Side-chain recognition between a minibinder and a Cellulomonas SRPBCC family protein

The site considered here, on an SRPBCC family protein from Cellulomonas, poses a problem of mixed chemistry. Its helices and loops present aromatic rings, prolines and methionines, with positively charged arginines close by and a strand edge that offers backbone hydrogen bonds. A binder has to accommodate nonpolar and charged groups side by side, and this minibinder meets them with two helices and a strand.

The target sequence is: MATPAGPAVSISRTLPLDASDAWALLSDVRNHARWIPMTRIEVRGLPLAAGSKVIATSGPFATRGTPGLQDRMRLDRLEPPTAQAAGVAVFTKVGPLLLGTAEVRVAALGAGTSRATWVEDVHLAGPLPAALTRRVLAPVLAGMVRFALWRVAREVAATR

The starting binder sequence is: DEAIIELLEDLIDEINEALDDDEGEDVDVTVNGEEIEDLETQKTSLGGGTLAYALITLAFAEN

Predicted starting complex, target first:
Amino acid sequence: MATPAGPAVSISRTLPLDASDAWALLSDVRNHARWIPMTRIEVRGLPLAAGSKVIATSGPFATRGTPGLQDRMRLDRLEPPTAQAAGVAVFTKVGPLLLGTAEVRVAALGAGTSRATWVEDVHLAGPLPAALTRRVLAPVLAGMVRFALWRVAREVAATR
Amino acid sequence: DEAIIELLEDLIDEINEALDDDEGEDVDVTVNGEEIEDLETQKTSLGGGTLAYALITLAFAEN
């Protein structure tokens, strides 16, 4: 068994939405606040485009506007899906504590279905080795992303 | 605090709902370069990872 090179976390799930609808749902990062627990999302630079600034704030009462752990990001790519290529949204994390990338991809599967992929490749700023913090964070973020994608699927099922 | 405990209880209830869902079979999970193919291991990762995320989030909010 080969150990694949790649991001620290990659989770894919099939959704009963065609690629266009799944893209509209997942590429709007403001929707992520409904899926990531205890998190609010603020965007500067609407409409969303490369260069938009995103801050995800996480904490017990973050959805009410209280302070919390900030995940500051820049949207670097926002490319809708085509028949030939997955849509892709790439966020670069710029700190203050969290560094690395997050990525959402949407590929068409046909018959009103699509494949969503969520990537988190994160390490901590500060004195600890980046590779160590990346390795330790990955299982935590994998759980969160898997849960978030479950919430997505539940939301999609409820609105059909 | 009572409000924080209630928040955690609600999240744990939702995590348990996710763990009872039989639809995890169409999910691919790769962590630190390793594919997790076993469904029971994927469910443990979902529950454990999400709870850890919540606890870390709460610990940072204390400061």

All structures and changes in binding described here come from computation, not from measurement.

At the start, the binder's first helix runs from target Phe61 to target Phe147 and Trp150. Its strand pairs with the target strand around Ser10 and Ser12, and its second helix lies against target Val140, Gly143 and the neighboring loops. Each design is made from the current lead and compared with it, beginning with the starting binder.

Glutamine in place of Glu14, within the binder's first helix, is predicted to disfavor binding. The glutamate rests against target Phe147 and Trp150 and forms salt bridges with Arg151 and Arg154. Glutamine keeps only the Phe147 contact, and binder Ala18 loses touch with that ring. Since the two side chains are nearly the same size, the missing charge is the likely cause. Glu14 stays.

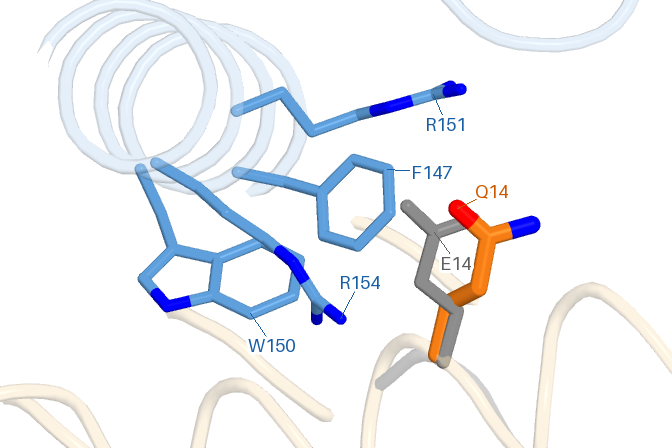
Glutamine in place of binder Glu14 beside target Phe147, Trp150, Arg151 and Arg154, with the old side chain gray, the new one orange and target residues blue. Only one of the repeated predictions is pictured each time, with dashes for its possible hydrogen bonds; the text goes by what most predictions agree on, which may be fewer bonds.

Adding leucine in place of Ala3 and glutamate in place of Asp28 to the binder should, by prediction, make binding no different. Leucine meets target Phe61 just as alanine does. On the binder strand, glutamate preserves both the backbone hydrogen bond to target Ser12 and the salt bridge to Arg115. Binder Tyr53 gains a hydrogen bond to the backbone of target Pro37 without evident benefit, and neither mutation is kept.

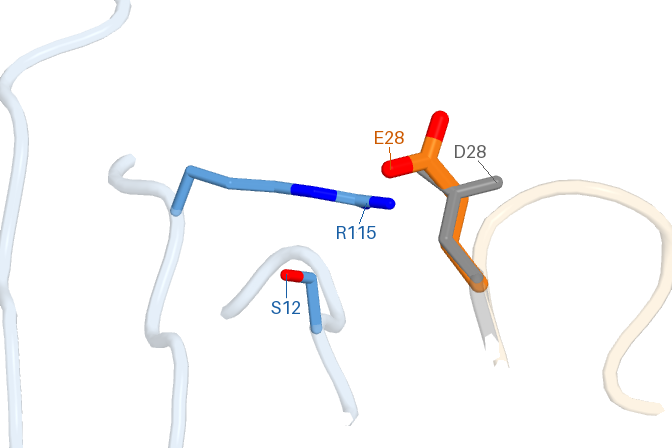
Glutamate in place of binder Asp28, with target Ser12 and Arg115.

Histidine in place of Leu7, together with glycine in place of Leu11, makes the binder far inferior to the current lead in predicted binding. These first-helix leucines cover nonpolar target surface, Leu7 at Met38 and Pro60, Leu11 at Pro37 and Phe147. Histidine touches target Phe61 instead, and glycine makes no lasting contact. Lost burial and a more flexible helix could both contribute, though the two mutations cannot be separated. Both are discarded.

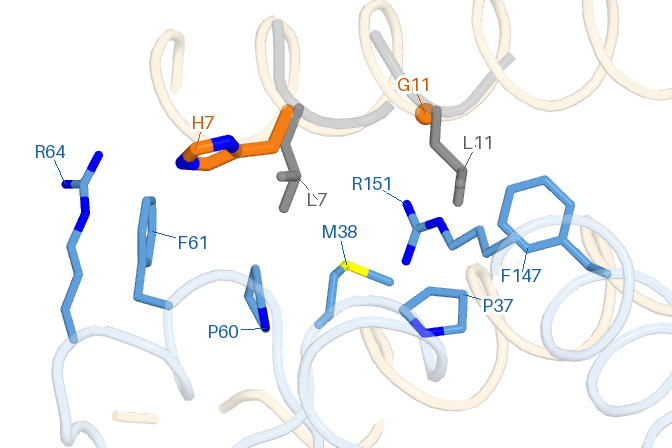
Histidine and glycine in place of binder Leu7 and Leu11, with target residues including Pro37, Met38, Pro60, Phe61 and Phe147.

Once serine is in the sequence in place of Ala61, affinity is expected to be essentially unchanged. Either residue, near the end of the binder's second helix, lies against target Pro60, and the added hydroxyl finds no hydrogen-bond partner on the target. The lead retains alanine.

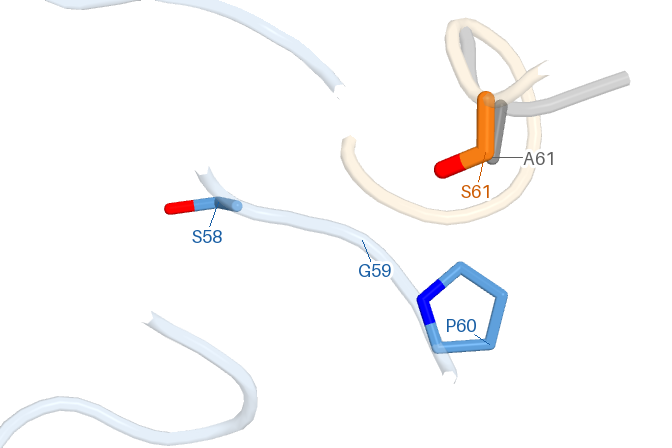
Serine in place of binder Ala61, with target Ser58, Gly59 and Pro60.

Serine in place of Ala52 and isoleucine in place of Leu58, both within the binder's second helix, are predicted to favor binding. Serine remains against target Val140, while isoleucine keeps the contact with target Pro60 and also reaches Met38. Binder Ile4 now touches target Pro60, although binder Tyr53 loses Pro37. A closer fit over this nonpolar patch is a plausible reason, but the gain belongs to the pair. Both mutations enter the lead.

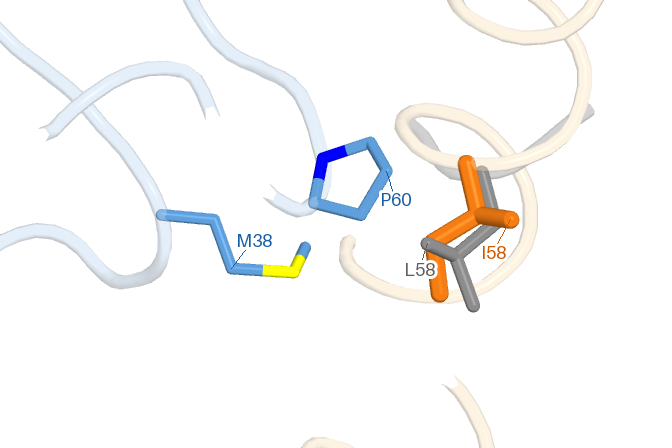
Isoleucine in place of binder Leu58, with target Met38 and Pro60.

Adding aspartate in place of Glu17 and serine in place of Val29 should leave computed binding about the same. The shorter acid in the first helix still touches target Trp150 but loses the salt bridge to Arg154. On the strand, serine trades a nonpolar contact with target Ile11 for a hydrogen bond to Arg146. Other gains include hydrogen bonds from binder Asp26 and Gln42 to target Thr14 and Arg146, respectively. Gains and losses may cancel, and the lead stands.

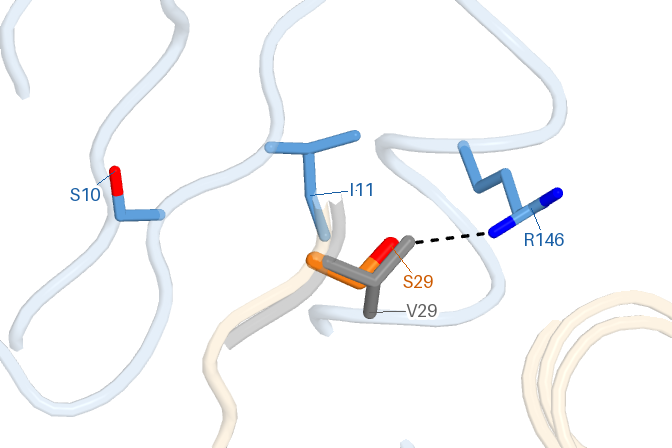
Serine in place of binder Val29, with target Ser10, Ile11 and Arg146.

In terms of predicted binding, tryptophan in place of Glu14 with isoleucine in place of Ser45 puts the binder on par with the current lead. Tryptophan lies against target Phe147, Trp150 and Arg151 but cannot form the glutamate's salt bridges, and binder Ala18 parts from Phe147. In the second helix, isoleucine settles on target Ala142, which serine only grazes. The result could reflect two neutral changes or two opposing ones. The pair is not adopted.

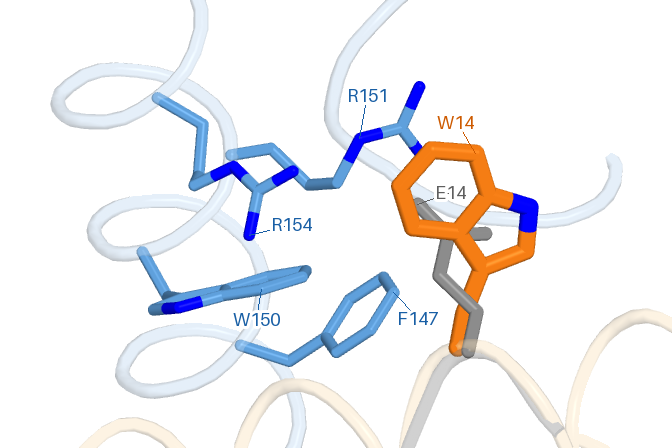
Tryptophan in place of binder Glu14, with target Phe147, Trp150, Arg151 and Arg154.

Once the first helix has phenylalanine in place of Leu7 and aspartate in place of Glu14, affinity is predicted to be far lower. Phenylalanine holds target Met38 but loses Pro60. Aspartate retains target Phe147 and the salt bridge to Arg151, yet reaches neither Trp150 nor Arg154, and binder Ala18 again loses Phe147. This suggests that reach matters as well as charge, although the phenylalanine may share the blame. Both mutations are dropped.

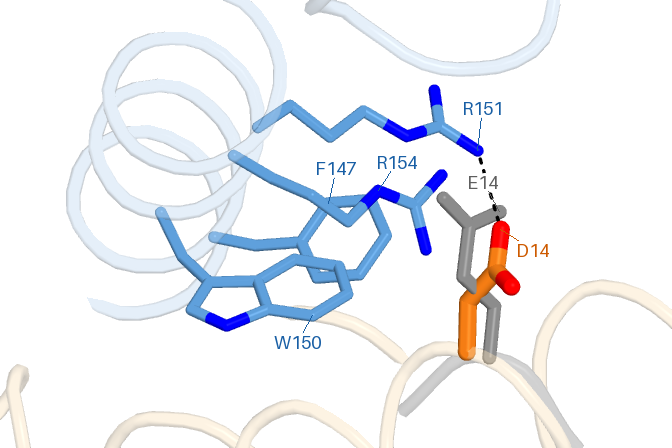
Aspartate in place of binder Glu14, with target Phe147, Trp150, Arg151 and Arg154.

Methionine in place of Ala18 in the first helix and lysine in place of Ile58 in the second strongly disfavor binding in the model. Methionine adds target Arg146 to the alanine's contacts with Phe147 and Trp150, while lysine keeps target Pro60 and loses Met38. Binder Leu46 shifts from target Phe147 to Ala142 and Gly143, and binder Thr57 leaves Met38 and Gly59. Crowding at one site, a charge on nonpolar surface at the other, or both may be responsible. The lead is unchanged.

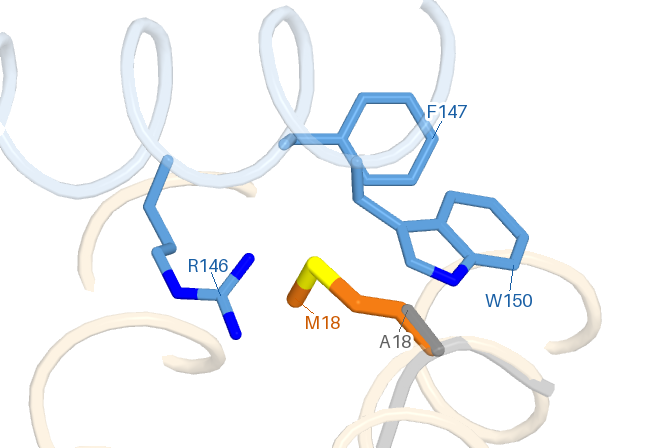
Methionine in place of binder Ala18, with target Arg146, Phe147 and Trp150.

Adding tyrosine in place of Ala18 and tryptophan in place of Val27 is expected to make binding weaker. Both rings keep the old contacts and extend them, tyrosine to target Arg146 and tryptophan, from the strand, to target Ile11, Leu149 and Trp150. Binder Leu46, however, again comes off target Phe147. A larger contact surface need not be a better fit, and the bulk may displace useful packing nearby. Neither ring is retained.

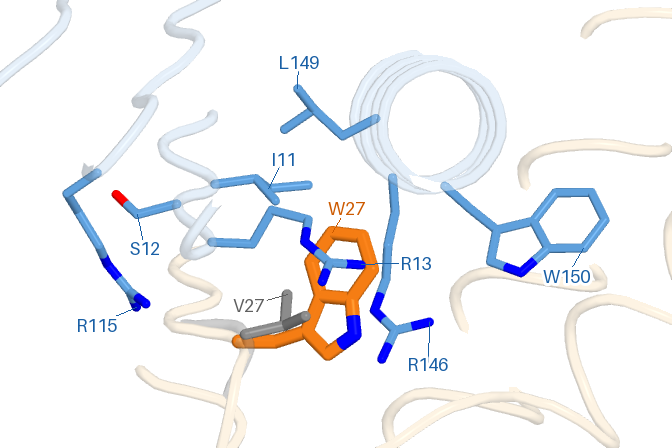
Tryptophan in place of binder Val27, with target residues including Ile11, Arg13, Arg146, Leu149 and Trp150.

Glutamate in place of Leu11 makes the binder inferior to the current lead in modelled binding. The acid forms a salt bridge with target Arg151 but abandons the leucine's contacts with Pro37 and Phe147, and binder Ile4 loses target Pro60. The new ion pair apparently does not repay the loss of nonpolar cover, a reading consistent with the earlier design bearing glycine here. Leu11 remains.

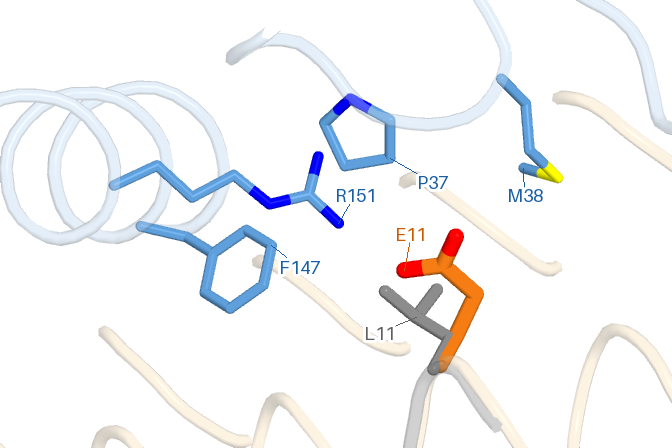
Glutamate in place of binder Leu11, with target Pro37, Met38, Phe147 and Arg151.

Once tyrosine is in the strand in place of Asp28, predicted affinity is about the same. The ring leans on target Arg115 where the acid formed a salt bridge, and the backbone hydrogen bond to Ser12 persists. Binder Asp26 exchanges a backbone hydrogen bond to target Arg115 for one to Thr14. The two arrangements seem equivalent, and tyrosine is not taken up.

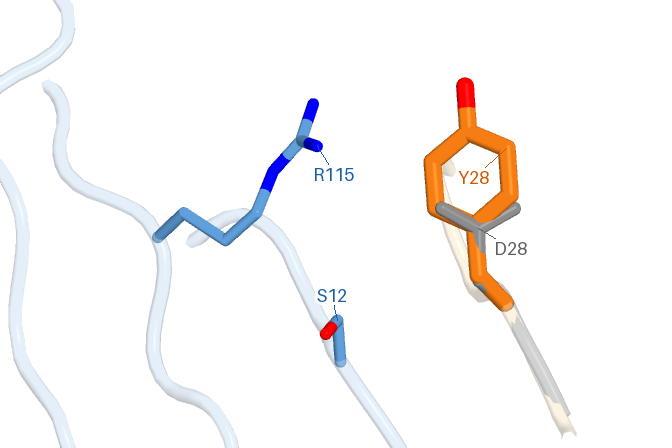
Tyrosine in place of binder Asp28, with target Ser12 and Arg115.

Leucine in place of the same Asp28 has a neutral influence on computed binding. It gives up target Arg115 altogether, and binder Thr57 loses target Met38 and Gly59, but the backbone pairing with target Ser12 survives. As acidic, aromatic and aliphatic residues all fare alike, this position probably contributes through its main chain. The lead keeps aspartate.

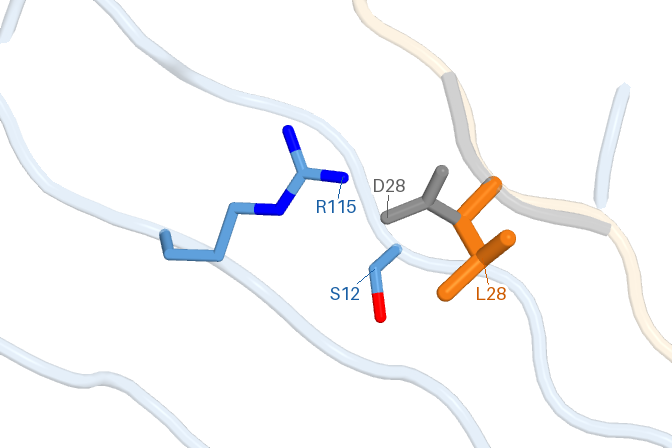
Leucine in place of binder Asp28, with target Ser12 and Arg115.

Adding isoleucine alone in place of Ser45 is predicted to make binding tighter. Serine only brushes target Ala142 and Gly143, whereas isoleucine sits against Ala142, presumably burying a stretch of helix that small target side chains leave exposed. The result also suggests that tryptophan at binder position 14 cancelled this benefit when the two came together. Ile45 joins the lead.

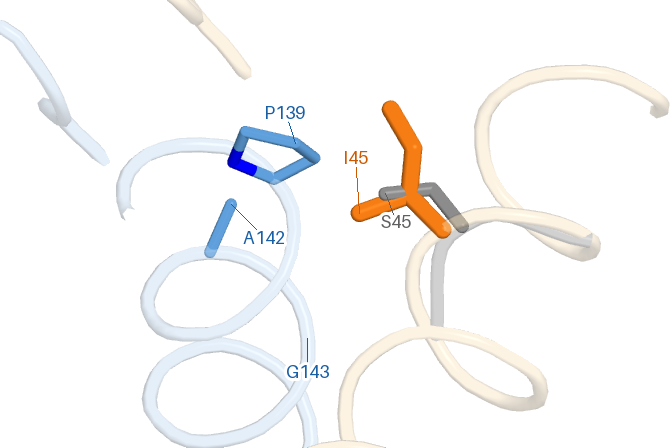
Isoleucine in place of binder Ser45, with target Pro139, Ala142 and Gly143.

In terms of predicted binding, arginine in place of Ala18 makes the binder far inferior to the current lead. Alanine fits against target Phe147 and Trp150. Arginine keeps only Trp150 and brings its positive charge close to target Arg13 and Arg146, while binder Thr57 loses target Met38 and Gly59. Repulsion probably compounds a problem of size, since the designs with methionine or tyrosine here also fare poorly. Alanine stays.

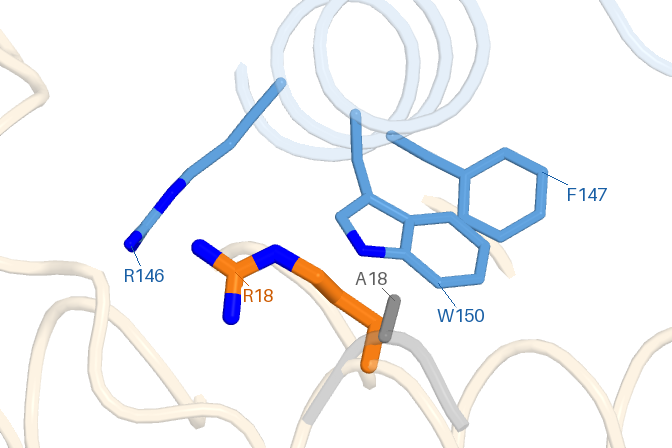
Arginine in place of binder Ala18, with target Arg146, Phe147 and Trp150.

Once the binder has tyrosine in place of Ile15 and glutamine in place of Thr50, affinity is expected to be much lower. Both positions, one on each helix, still touch target Phe147, but glutamine merely rests on target Gly143 where threonine forms a hydrogen bond to its backbone. Binder Ile45 loses target Ala142, and binder Leu46 slides off Phe147. The lost hydrogen bond and crowding around the ring are both plausible causes. Neither mutation goes forward.

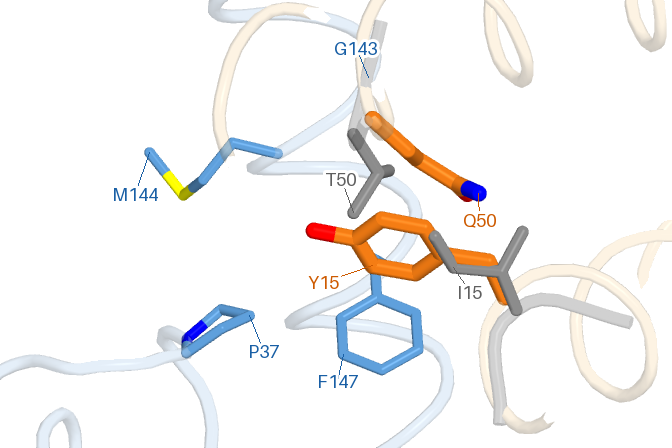
Glutamine and tyrosine in place of binder Thr50 and Ile15, with target Pro37, Gly143, Met144 and Phe147.

Methionine in place of Asp22, at the end of the binder's first helix, is predicted to favor binding. Aspartate has no persistent target contact, whereas methionine lies along target Arg146, a reminder that arginine offers a hydrocarbon stem as well as a charge. Binder Glu14 also settles against target Arg154, and binder Asp26 gains a backbone hydrogen bond with target Thr14. Putting an idle position to use likely explains the gain, and Met22 enters the lead.

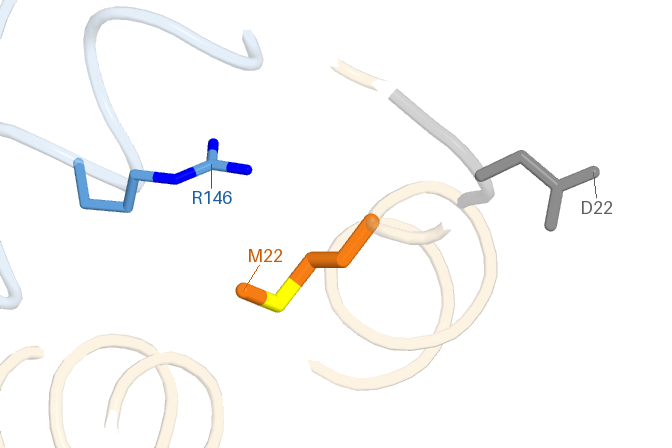
Methionine in place of binder Asp22, with target Arg146.

Adding isoleucine in place of Ala3 should make modelled binding no different. Like alanine and the earlier leucine, it touches only target Phe61, so extra bulk near the start of the first helix appears to buy nothing. The mutation is not kept.

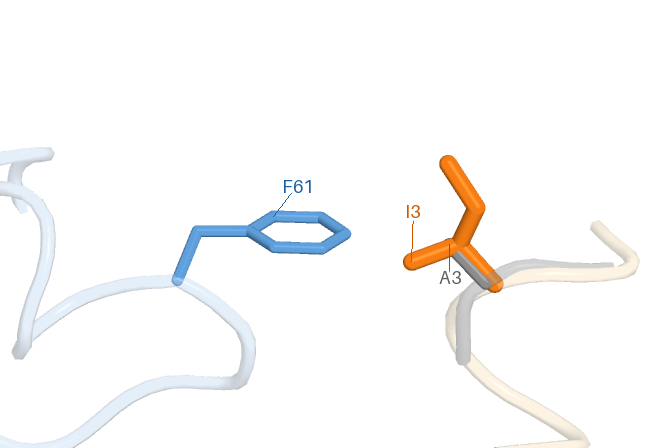
Isoleucine in place of binder Ala3, with target Phe61.

The best design overall carries methionine in place of Asp22, isoleucine in place of Ser45, serine in place of Ala52 and isoleucine in place of Leu58. It is predicted to bind far better than the starting binder, and its interface is modelled with confidence.

Its sequence is: DEAIIELLEDLIDEINEALDDMEGEDVDVTVNGEEIEDLETQKTILGGGTLSYALITIAFAEN

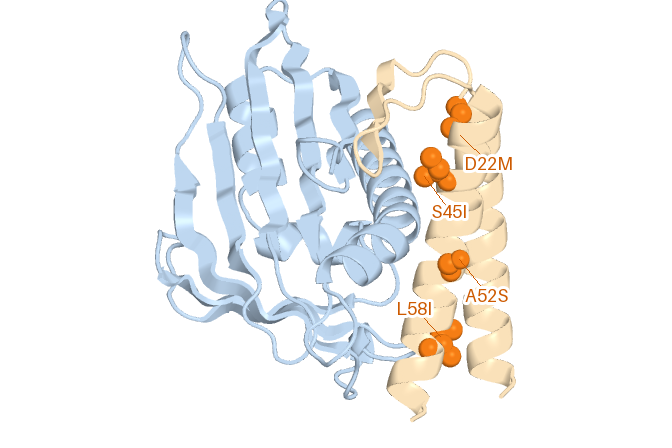
The whole final complex, with the target pale blue, the binder pale orange and the side chains that differ from the start as orange spheres.

The predictions favor a binder that surrounds target Phe147 with closely fitted side chains, here Leu11, Ile15, Ala18, Leu46 and Thr50, the threonine also bonding to the target backbone. Beside this cluster, binder position 14 does best with glutamate, which has the charge and length to pair with target Arg151 and Arg154. Aliphatic residues at binder positions 7 and 58 cover target Met38 and Pro60, with Ile58 supported only in company with Ser52. Nonpolar side chains are also favored at binder positions 45 and 22, against target Ala142 and Arg146. The binder strand pairs through its backbone and tolerates varied side chains at position 28, while binder positions 3 and 61 are indifferent to the changes tried.

The predictions argue against removing the charge at binder position 14, replacing the leucine at 11 with an acid, or placing a positive charge at 18. On the less direct evidence of paired mutations, they also discourage rings at 7, glycine at 11, a shorter acid at 14, lysine at 58 and added bulk at 15, 18, 27 or 50. This target appears to reward new nonpolar contact where the binder makes little, provided the fit around its Phe147 is left undisturbed.